# Tuning an antibody against an AadA domain, one side chain at a time

The target is an adenylyltransferase AadA C-terminal domain-containing protein from Actinomycetes.

Target sequence, possibly a single domain of that protein: MLADLPHDTRNVLLTLARVWTTLGTGTIVAKDSAADWVLARLAPEHRPVLEFARELYLTTAYADETWPDELKAQVGPHVDEVLTQIRRLHDTLA

Starting antibody Fv, numbered sequentially along each chain: VH: QVQLVQSGAEVKKPGASVKVSCKASGYTFTQNGMHWVRQAPGQGLEWMGYIFPKTGYTKYNEKFKGKATMTSDTSASTAYMELSSLRSDDTAVYYCAREKYTSGLTMDYWGQGTTVTVSS VL: DIVMTQSPSTLSASVGDRVTITCKASQSIEKYLAWYQQKPGKAPKLLISDASTLQSGVPSRFSGSGSGTEFTLTISSLQPDDFATYFCQQYDIFPLTFGQGTKLEIK

The predicted pose of the binder on its target:
Amino acid sequence: MLADLPHDTRNVLLTLARVWTTLGTGTIVAKDSAADWVLARLAPEHRPVLEFARELYLTTAYADETWPDELKAQVGPHVDEVLTQIRRLHDTLA
Amino acid sequence: QVQLVQSGAEVKKPGASVKVSCKASGYTFTQNGMHWVRQAPGQGLEWMGYIFPKTGYTKYNEKFKGKATMTSDTSASTAYMELSSLRSDDTAVYYCAREKYTSGLTMDYWGQGTTVTVSS
Amino acid sequence: DIVMTQSPSTLSASVGDRVTITCKASQSIEKYLAWYQQKPGKAPKLLISDASTLQSGVPSRFSGSGSGTEFTLTISSLQPDDFATYFCQQYDIFPLTFGQGTKLEIK
């Protein structure tokens, strides 16, 4: 999954959102619903890349995915934050 | 001291547009989301959306997509909301409100409100 | 959208009274609930976040409790400055939604 980040960016971000949502709620939801749930739990600086991924999912064919350079730079920090939250939540549930 | 100062009251006719400003001071403007909330006369509060000034990114309540446009000018520490195609039921007080960074999506400082009156 | 329903709509009370305002959510919002105070002609003021965490500078006579779908705001000894309208707000999921408000009036 993370190895696909450079080439399948929206799918990786939305899959991470589904992982977090599933751990947090105990239910599996559509990718756009998972993104909305995660967006409500992120600090403002981590929302833009997920909002963009959500919009791409709703409007754009996979093969046509393109990212503005300023958002590309924010993907790494966003993934690190989401993984931190997933790990914290997993440790709490244990 | 955190302060949000909004532009003055507006009286508009149906079909017009209005742009409300919200000038921020006392904090780093780009660190926090800026929300817009409306309150129709004698009514409750209704969340319209937010902008994150660092990136210009916006999220709208679906109810207000196509009605409201949120922008910001980072050099002026000012957020804007434009309402288009005004109707009489757009008459309300419009607030800007700063997102509190440490408590999720709560709003810790509010502008004084801008009354927009739309009458035929 | 999550509907937030407050009760009562209007509450009459005297200085010194203990008052309780209730907020119900249409689905679980865990503890993602805030309370705001609004005086006539003024912007709302944040009182409480995370259902029970008091905002800095808010008097200790204010307290919040609840989780899931039912929440309360309590004022332990009502002061003249407390006559206002109170709103709850959920932030569990977008769109953010507010209760319709509870007006607290002098008896």

Every structure and outcome described here is a prediction from a structural model, plausible but untested by experiment.

## Heavy-chain CDR-H3 and CDR-H2

The first step, heavy-chain L105F, ranks worse than the starting design. The original leucine sits in CDR-H3 and rests against A40, on a target helix. With phenylalanine, the antibody has no reliable predicted placement. Alanine lets a partner come close to the helix backbone, so there may be too little room for a rigid ring.

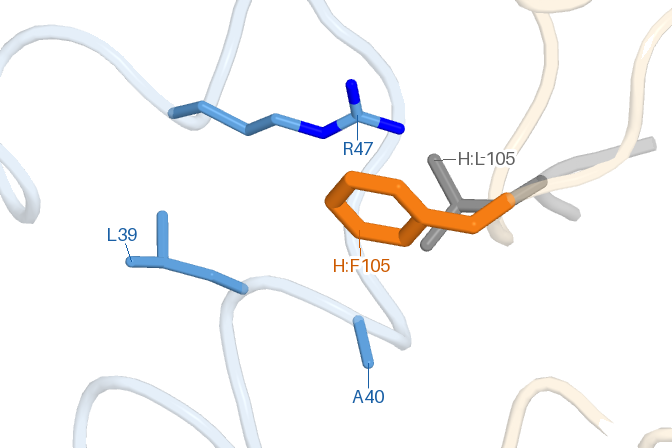
Heavy-chain L105F, with the old side chain in gray, the new one in orange and target L39, A40 and R47 in blue. In every panel, a dashed line is a polar contact in that particular model; the text counts only contacts that most of the models share.

Heavy-chain L105Y also underperforms in silico. Again the leucine's contact with target A40 gives way to an uncertain pose. Adding a hydroxyl does not rescue the ring, which suggests that this spot prefers a smaller, aliphatic side chain. The starting sequence remains the working design.

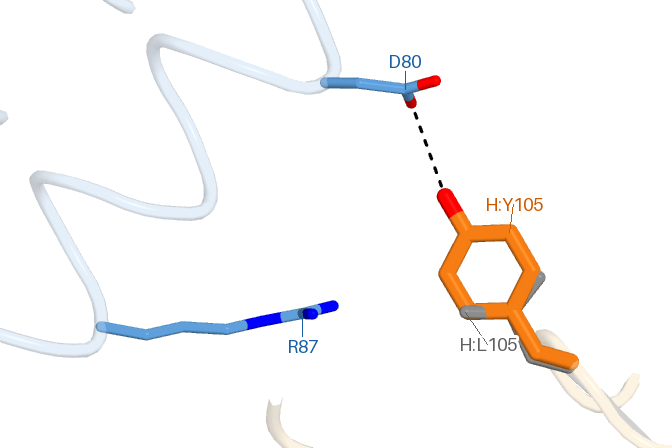
Heavy-chain L105Y, with the previous antibody laid onto the new pose and target D80 and R87 drawn.

Heavy-chain T102P, in the same loop, outperforms the start in silico and becomes the working design. The threonine has no consistent contact with the target, and the proline only grazes target A43 and P44. Elsewhere, heavy-chain Y101 loses its packing against target P44, while heavy-chain K59 gives up a salt bridge to target D36 but escapes the like charge of target R54. These mixed changes do not clearly explain the gain. Proline restricts the backbone, so it may hold the loop in a useful shape.

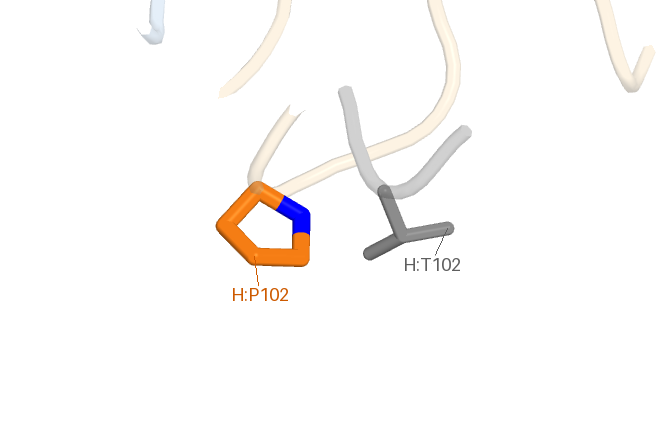
Heavy-chain T102P, with no target residue near enough to be drawn.

In CDR-H2, heavy-chain Y50F is predicted to be severely damaging. The tyrosine lies against target R47 and forms a hydrogen bond with it, whereas the phenylalanine variant cannot be placed with confidence. Only a hydroxyl separates these side chains, so that polar group probably matters. The tyrosine stays.

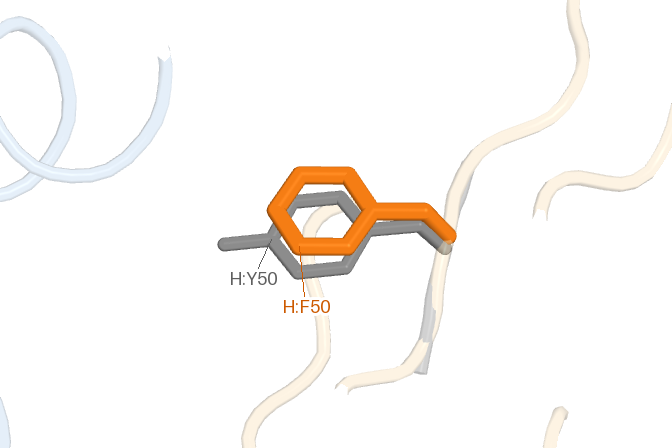
Heavy-chain Y50F, with the previous antibody laid onto the new pose and no target residue close enough to show.

Heavy-chain T55V ranks better and is carried forward. Threonine at this CDR-H2 position just brushes target Q74, and valine makes similarly light contact with target P48, E70 and Q74. Over in CDR-H3, heavy-chain Y101 gains packing against target P44 and E45, plus a hydrogen bond to E45. Valine keeps threonine's branched shape but trades its hydroxyl for a methyl, which plausibly suits the nonpolar ring of P48.

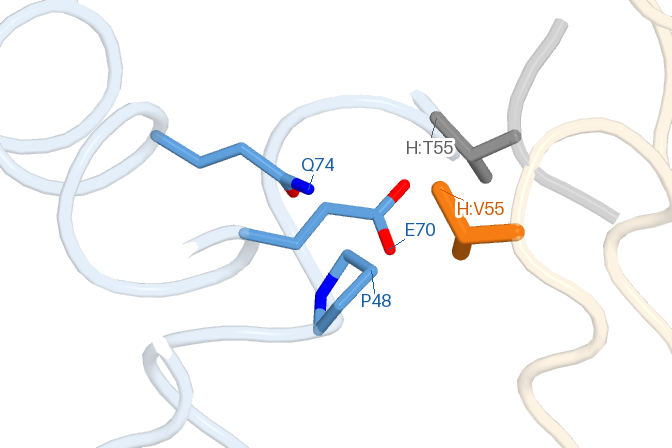
Heavy-chain T55V alongside target P48, E70 and Q74.

## Around the target's charged residues R41, R47 and E51

Light-chain Y32L is predicted to be tolerated, ranking about level with the working design. The CDR-L1 tyrosine packs against target R41, which the shorter leucine hardly reaches. Aromatic rings often make good partners for arginine, but this particular contact seems to add little. With no gain from the substitution, the working design keeps its tyrosine.

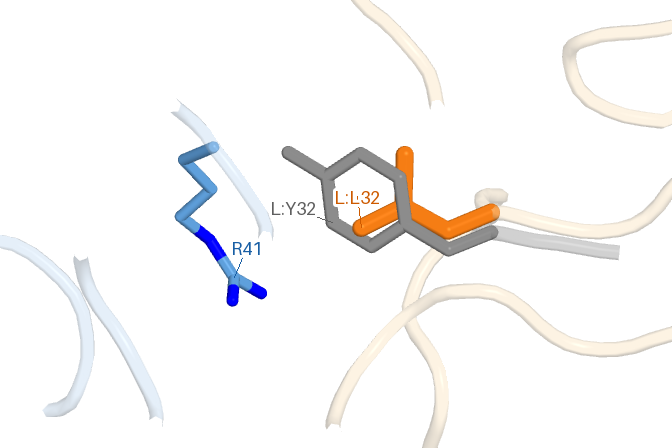
Light-chain Y32L next to target R41.

Heavy-chain Y57W leaves the ranking essentially unchanged and is not adopted. In CDR-H2, the tyrosine lies against target P48 and E51 and hydrogen-bonds to E51. Tryptophan keeps the packing and extends it to target F52, but loses the hydrogen bond. Light-chain I93 also picks up contact with target D36. The gains may offset the loss, or none of these contacts may count for much.

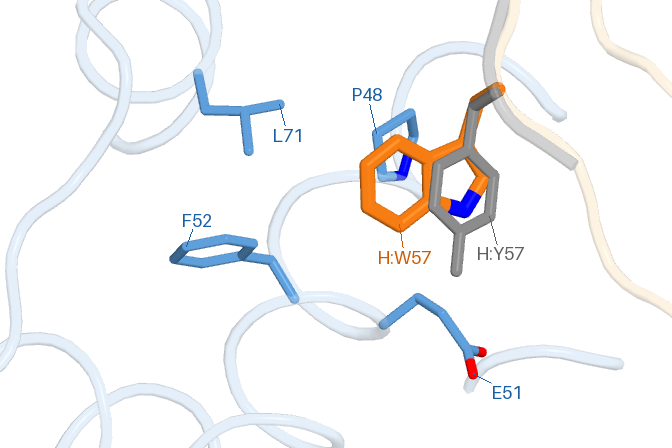
Heavy-chain Y57W among target P48, E51, F52 and L71.

The next step, heavy-chain E99Y, ranks far worse. The glutamate in CDR-H3 forms a salt bridge with target R47, and with tyrosine in its place no dependable pose emerges. The substitution removes a negative charge and adds bulk, and either could upset the fit around the arginine.

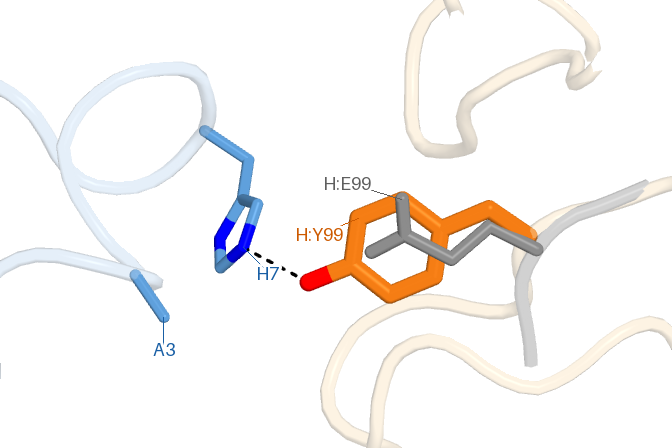
Heavy-chain E99Y, with the previous antibody superposed on the new pose and target A3 and H7 drawn.

Heavy-chain E99H likewise underperforms by a wide margin in silico. Histidine is smaller than tyrosine and can form hydrogen bonds, yet the antibody's placement is just as unresolved. Neither replacement offers target R47 an opposite charge, which points to the salt bridge as the likely reason glutamate is preferred. The working design retains E99.

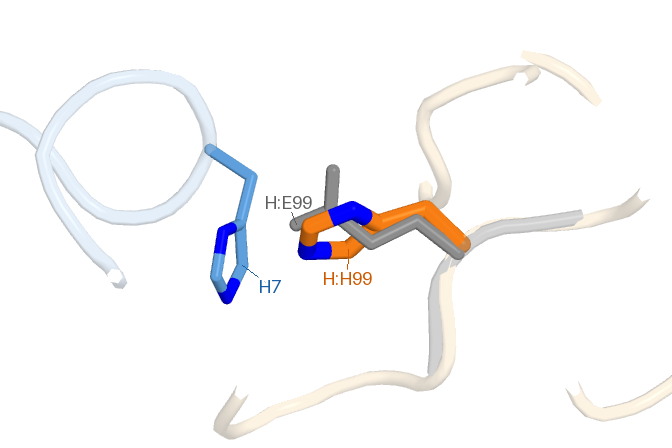
Heavy-chain E99H and target H7, with the previous antibody laid onto the new pose.

Back in CDR-H2, heavy-chain Y57R is predicted to be highly damaging and is dropped. The tyrosine's contacts with target P48 and E51 are replaced by no trustworthy arrangement at all. Arginine might look like a natural partner for E51, but heavy-chain K59 and target R54 already bring positive charge to this region. Another long, positive side chain may be hard to accommodate, although an uncertain pose cannot confirm that.

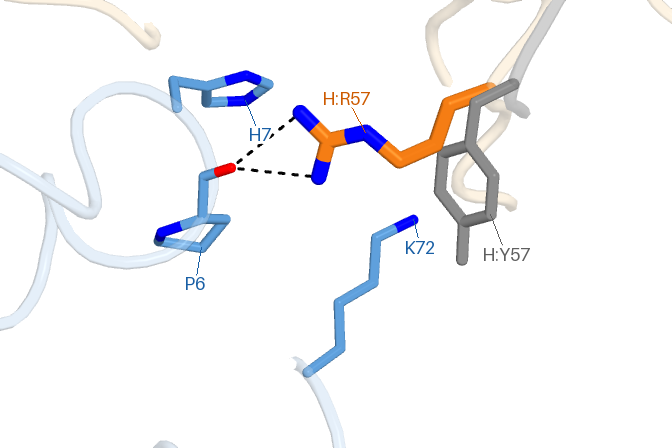
Heavy-chain Y57R, with the previous antibody overlaid on the new pose and target P6, H7 and K72 shown.

Heavy-chain Y50W ranks worse than the working design. By this stage the tyrosine only skims target R47, and tryptophan packs against it more fully, so closer contact does not translate into a better design. As with phenylalanine, the missing hydroxyl may be the problem, and the larger ring could also be awkward to fit.

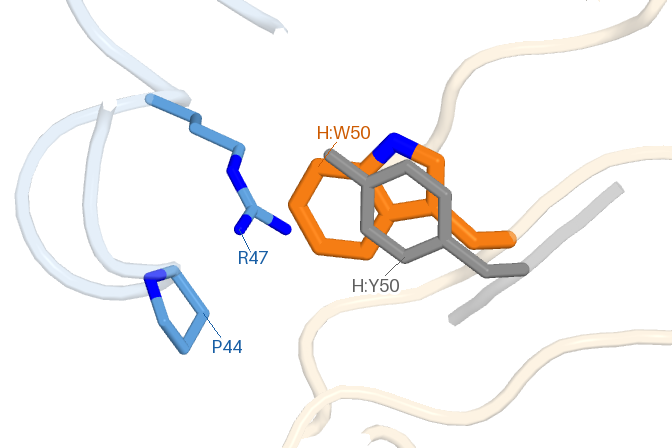
Heavy-chain Y50W beside target P44 and R47.

Light-chain Y32W underperforms heavily in silico. Where tyrosine rests against target R41, tryptophan makes only glancing contact. Leucine loosens the same contact without a penalty, so that loss does not explain the result. One possibility is that the bulky indole disturbs the neighboring antibody loops. Neither this tryptophan nor the previous one is kept.

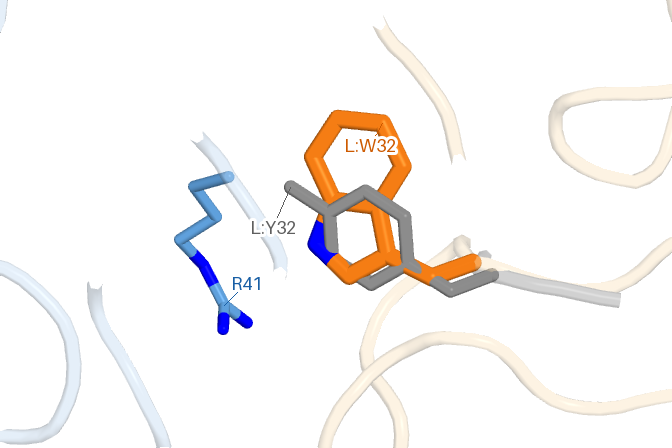
Light-chain Y32W with target R41.

## The CDR3 loops and the target's L39 to P44 stretch

Heavy-chain P102S is predicted to be damaging. Serine grazes target A43 and P44 just as proline does, so the contacts cannot tell them apart. Both serine and the original threonine rank below proline, which fits the idea that this position contributes through backbone shape.

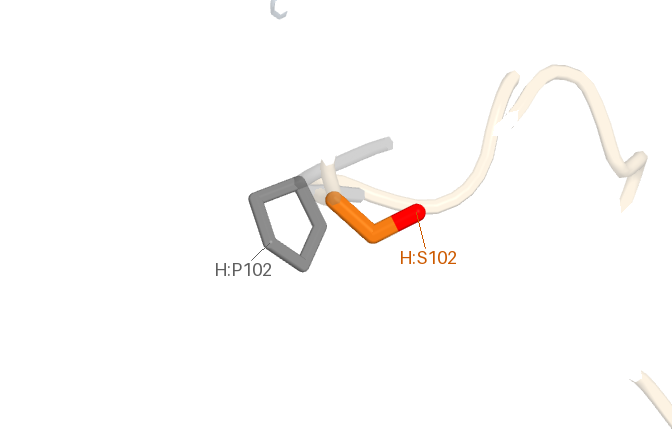
Heavy-chain P102S, with no target residue within drawing range.

At the same position, heavy-chain P102W ranks far worse. Proline's light touch on target A43 and P44 gives way to a complex with no well-defined pose. Tryptophan releases the backbone restraint and adds a very large side chain, a combination that may explain why it costs more than serine. Proline stays in the working design.

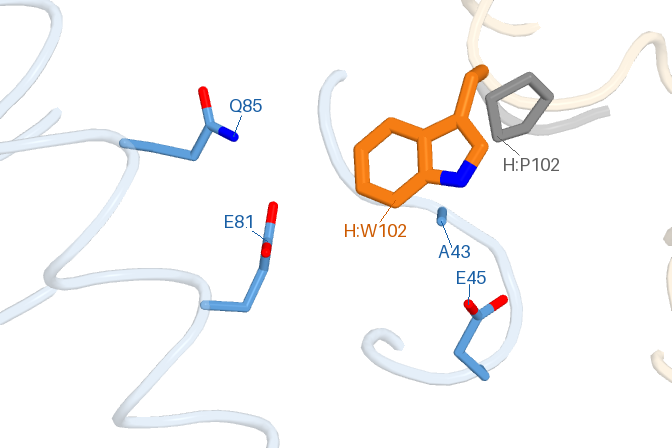
Heavy-chain P102W with target A43, E45, E81 and Q85.

In CDR-L3, light-chain F94G underperforms in silico and is set aside. The phenylalanine covers target L39 and A40, a small hydrophobic patch. With glycine the antibody adopts a different pose, in which the backbone at this position hydrogen-bonds to the backbone of target D91 and to target T92. Those bonds lie near the end of the target sequence and do not make up for the change. The ring probably helps hold the antibody at its original site.

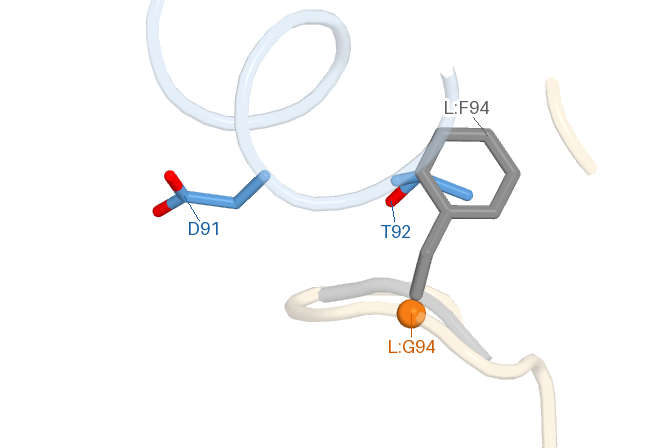
Light-chain F94G, with the previous antibody laid onto the new pose and target D91 and T92 drawn.

## CDR-H2 and CDR-L3 along the target helices

Heavy-chain Y50K is predicted to be strongly damaging. The tyrosine makes only slight contact with target R47, yet the lysine variant has no convincing placement. Lysine removes the ring and hydroxyl and would put a positive charge near the arginine, where repulsion is a reasonable suspicion. Tyrosine remains, having ranked above phenylalanine, tryptophan and lysine.

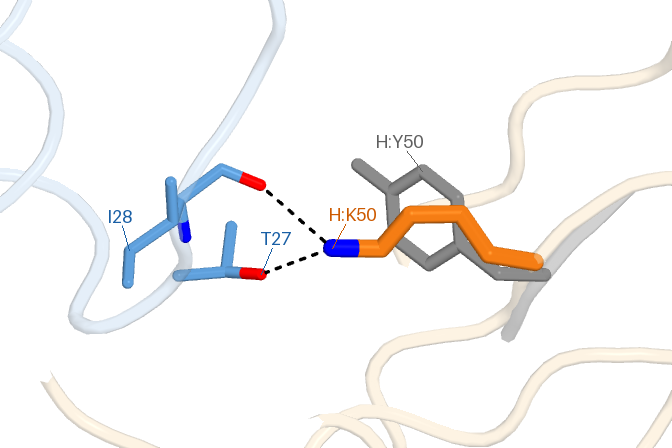
Heavy-chain Y50K, with the previous antibody superposed on the new pose and target T27 and I28 shown.

Heavy-chain Y57S is predicted to be advantageous and joins the working design. Serine keeps the contact with target P48 but gives up tyrosine's packing and hydrogen bond with target E51. Meanwhile, heavy-chain K59 gains packing against target L39. Since tryptophan is neutral here and arginine ranks far worse, a ring appears to be acceptable but unnecessary. A small, uncharged residue may give its neighbors more room to settle.

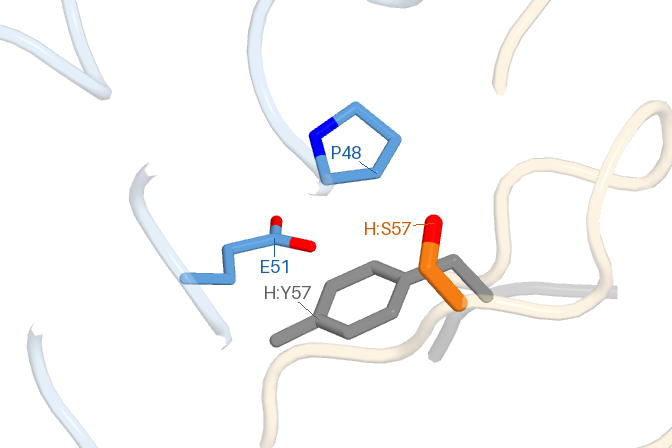
Heavy-chain Y57S beside target P48 and E51.

Light-chain I93V ranks worse, so isoleucine is retained. This CDR-L3 residue just reaches target W37, while valine, shorter by one carbon, makes no lasting contact with the target. Even a marginal hydrophobic contact may be worth keeping, though the extra carbon could also help support the loop.

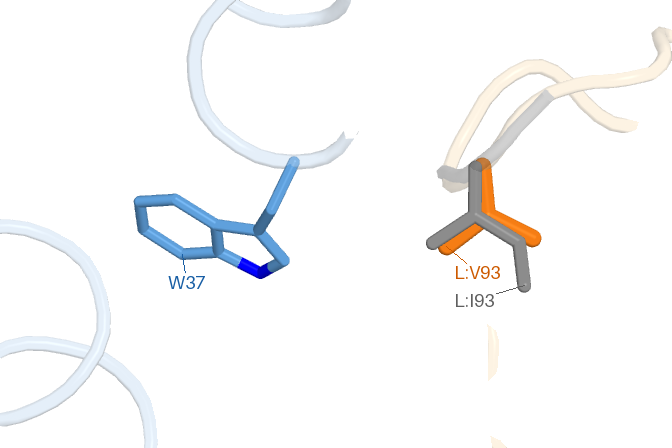
Light-chain I93V near target W37.

## The interface as a whole

The best design overall carries heavy-chain T55V, Y57S and T102P, with the light chain unchanged. It ranks far better than the start, and its interface is predicted with moderate confidence.

Its sequence is: VH: QVQLVQSGAEVKKPGASVKVSCKASGYTFTQNGMHWVRQAPGQGLEWMGYIFPKVGSTKYNEKFKGKATMTSDTSASTAYMELSSLRSDDTAVYYCAREKYPSGLTMDYWGQGTTVTVSS VL: DIVMTQSPSTLSASVGDRVTITCKASQSIEKYLAWYQQKPGKAPKLLISDASTLQSGVPSRFSGSGSGTEFTLTISSLQPDDFATYFCQQYDIFPLTFGQGTKLEIK

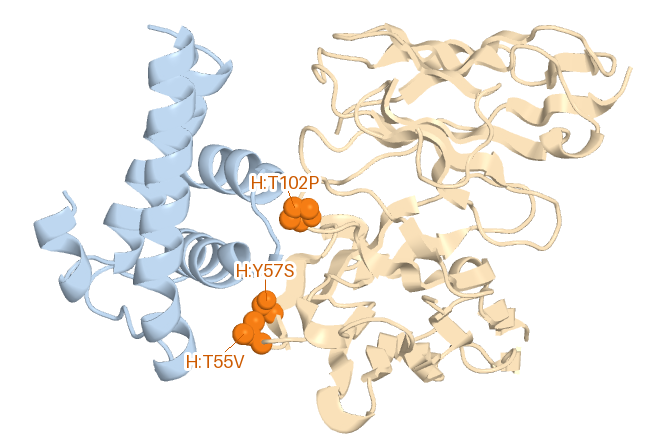
The whole final complex, with the target in pale blue, the antibody in pale orange and the side chains that differ from the start as orange spheres.

On this largely helical site, the predictions favor acidic partners for the target's arginines. Heavy-chain E99 forms a salt bridge with target R47, and both replacements tried rank far worse. Light-chain D92 pairs with target R41, and heavy-chain K59 pairs with target D36 in the final model despite lying near target R54, though neither antibody residue is tested by substitution. At heavy-chain 50 the preference is for tyrosine, whose ring and hydroxyl end up packing against and hydrogen-bonding to target E51.

Around those polar contacts, the predictions favor nonpolar side chains of a fitting size. That means leucine at heavy-chain 105 against target A40, phenylalanine at light-chain 94 over target D36, L39 and A40, isoleucine at light-chain 93, and valine at heavy-chain 55 against target P48. Heavy-chain F52 and Y101, also untested, cover target P44 and E45. Heavy-chain 57 does best with a small serine and heavy-chain 102 with a rigid proline, while light-chain 32 accepts either tyrosine or leucine.

The predictions argue against aromatic bulk at heavy-chain 102 and 105, tryptophan at light-chain 32, and positive charge at heavy-chain 50 or 57. They also disfavor trimming the hydrophobic residues of CDR-L3, or giving up the charge of heavy-chain E99 or the hydroxyl of heavy-chain Y50.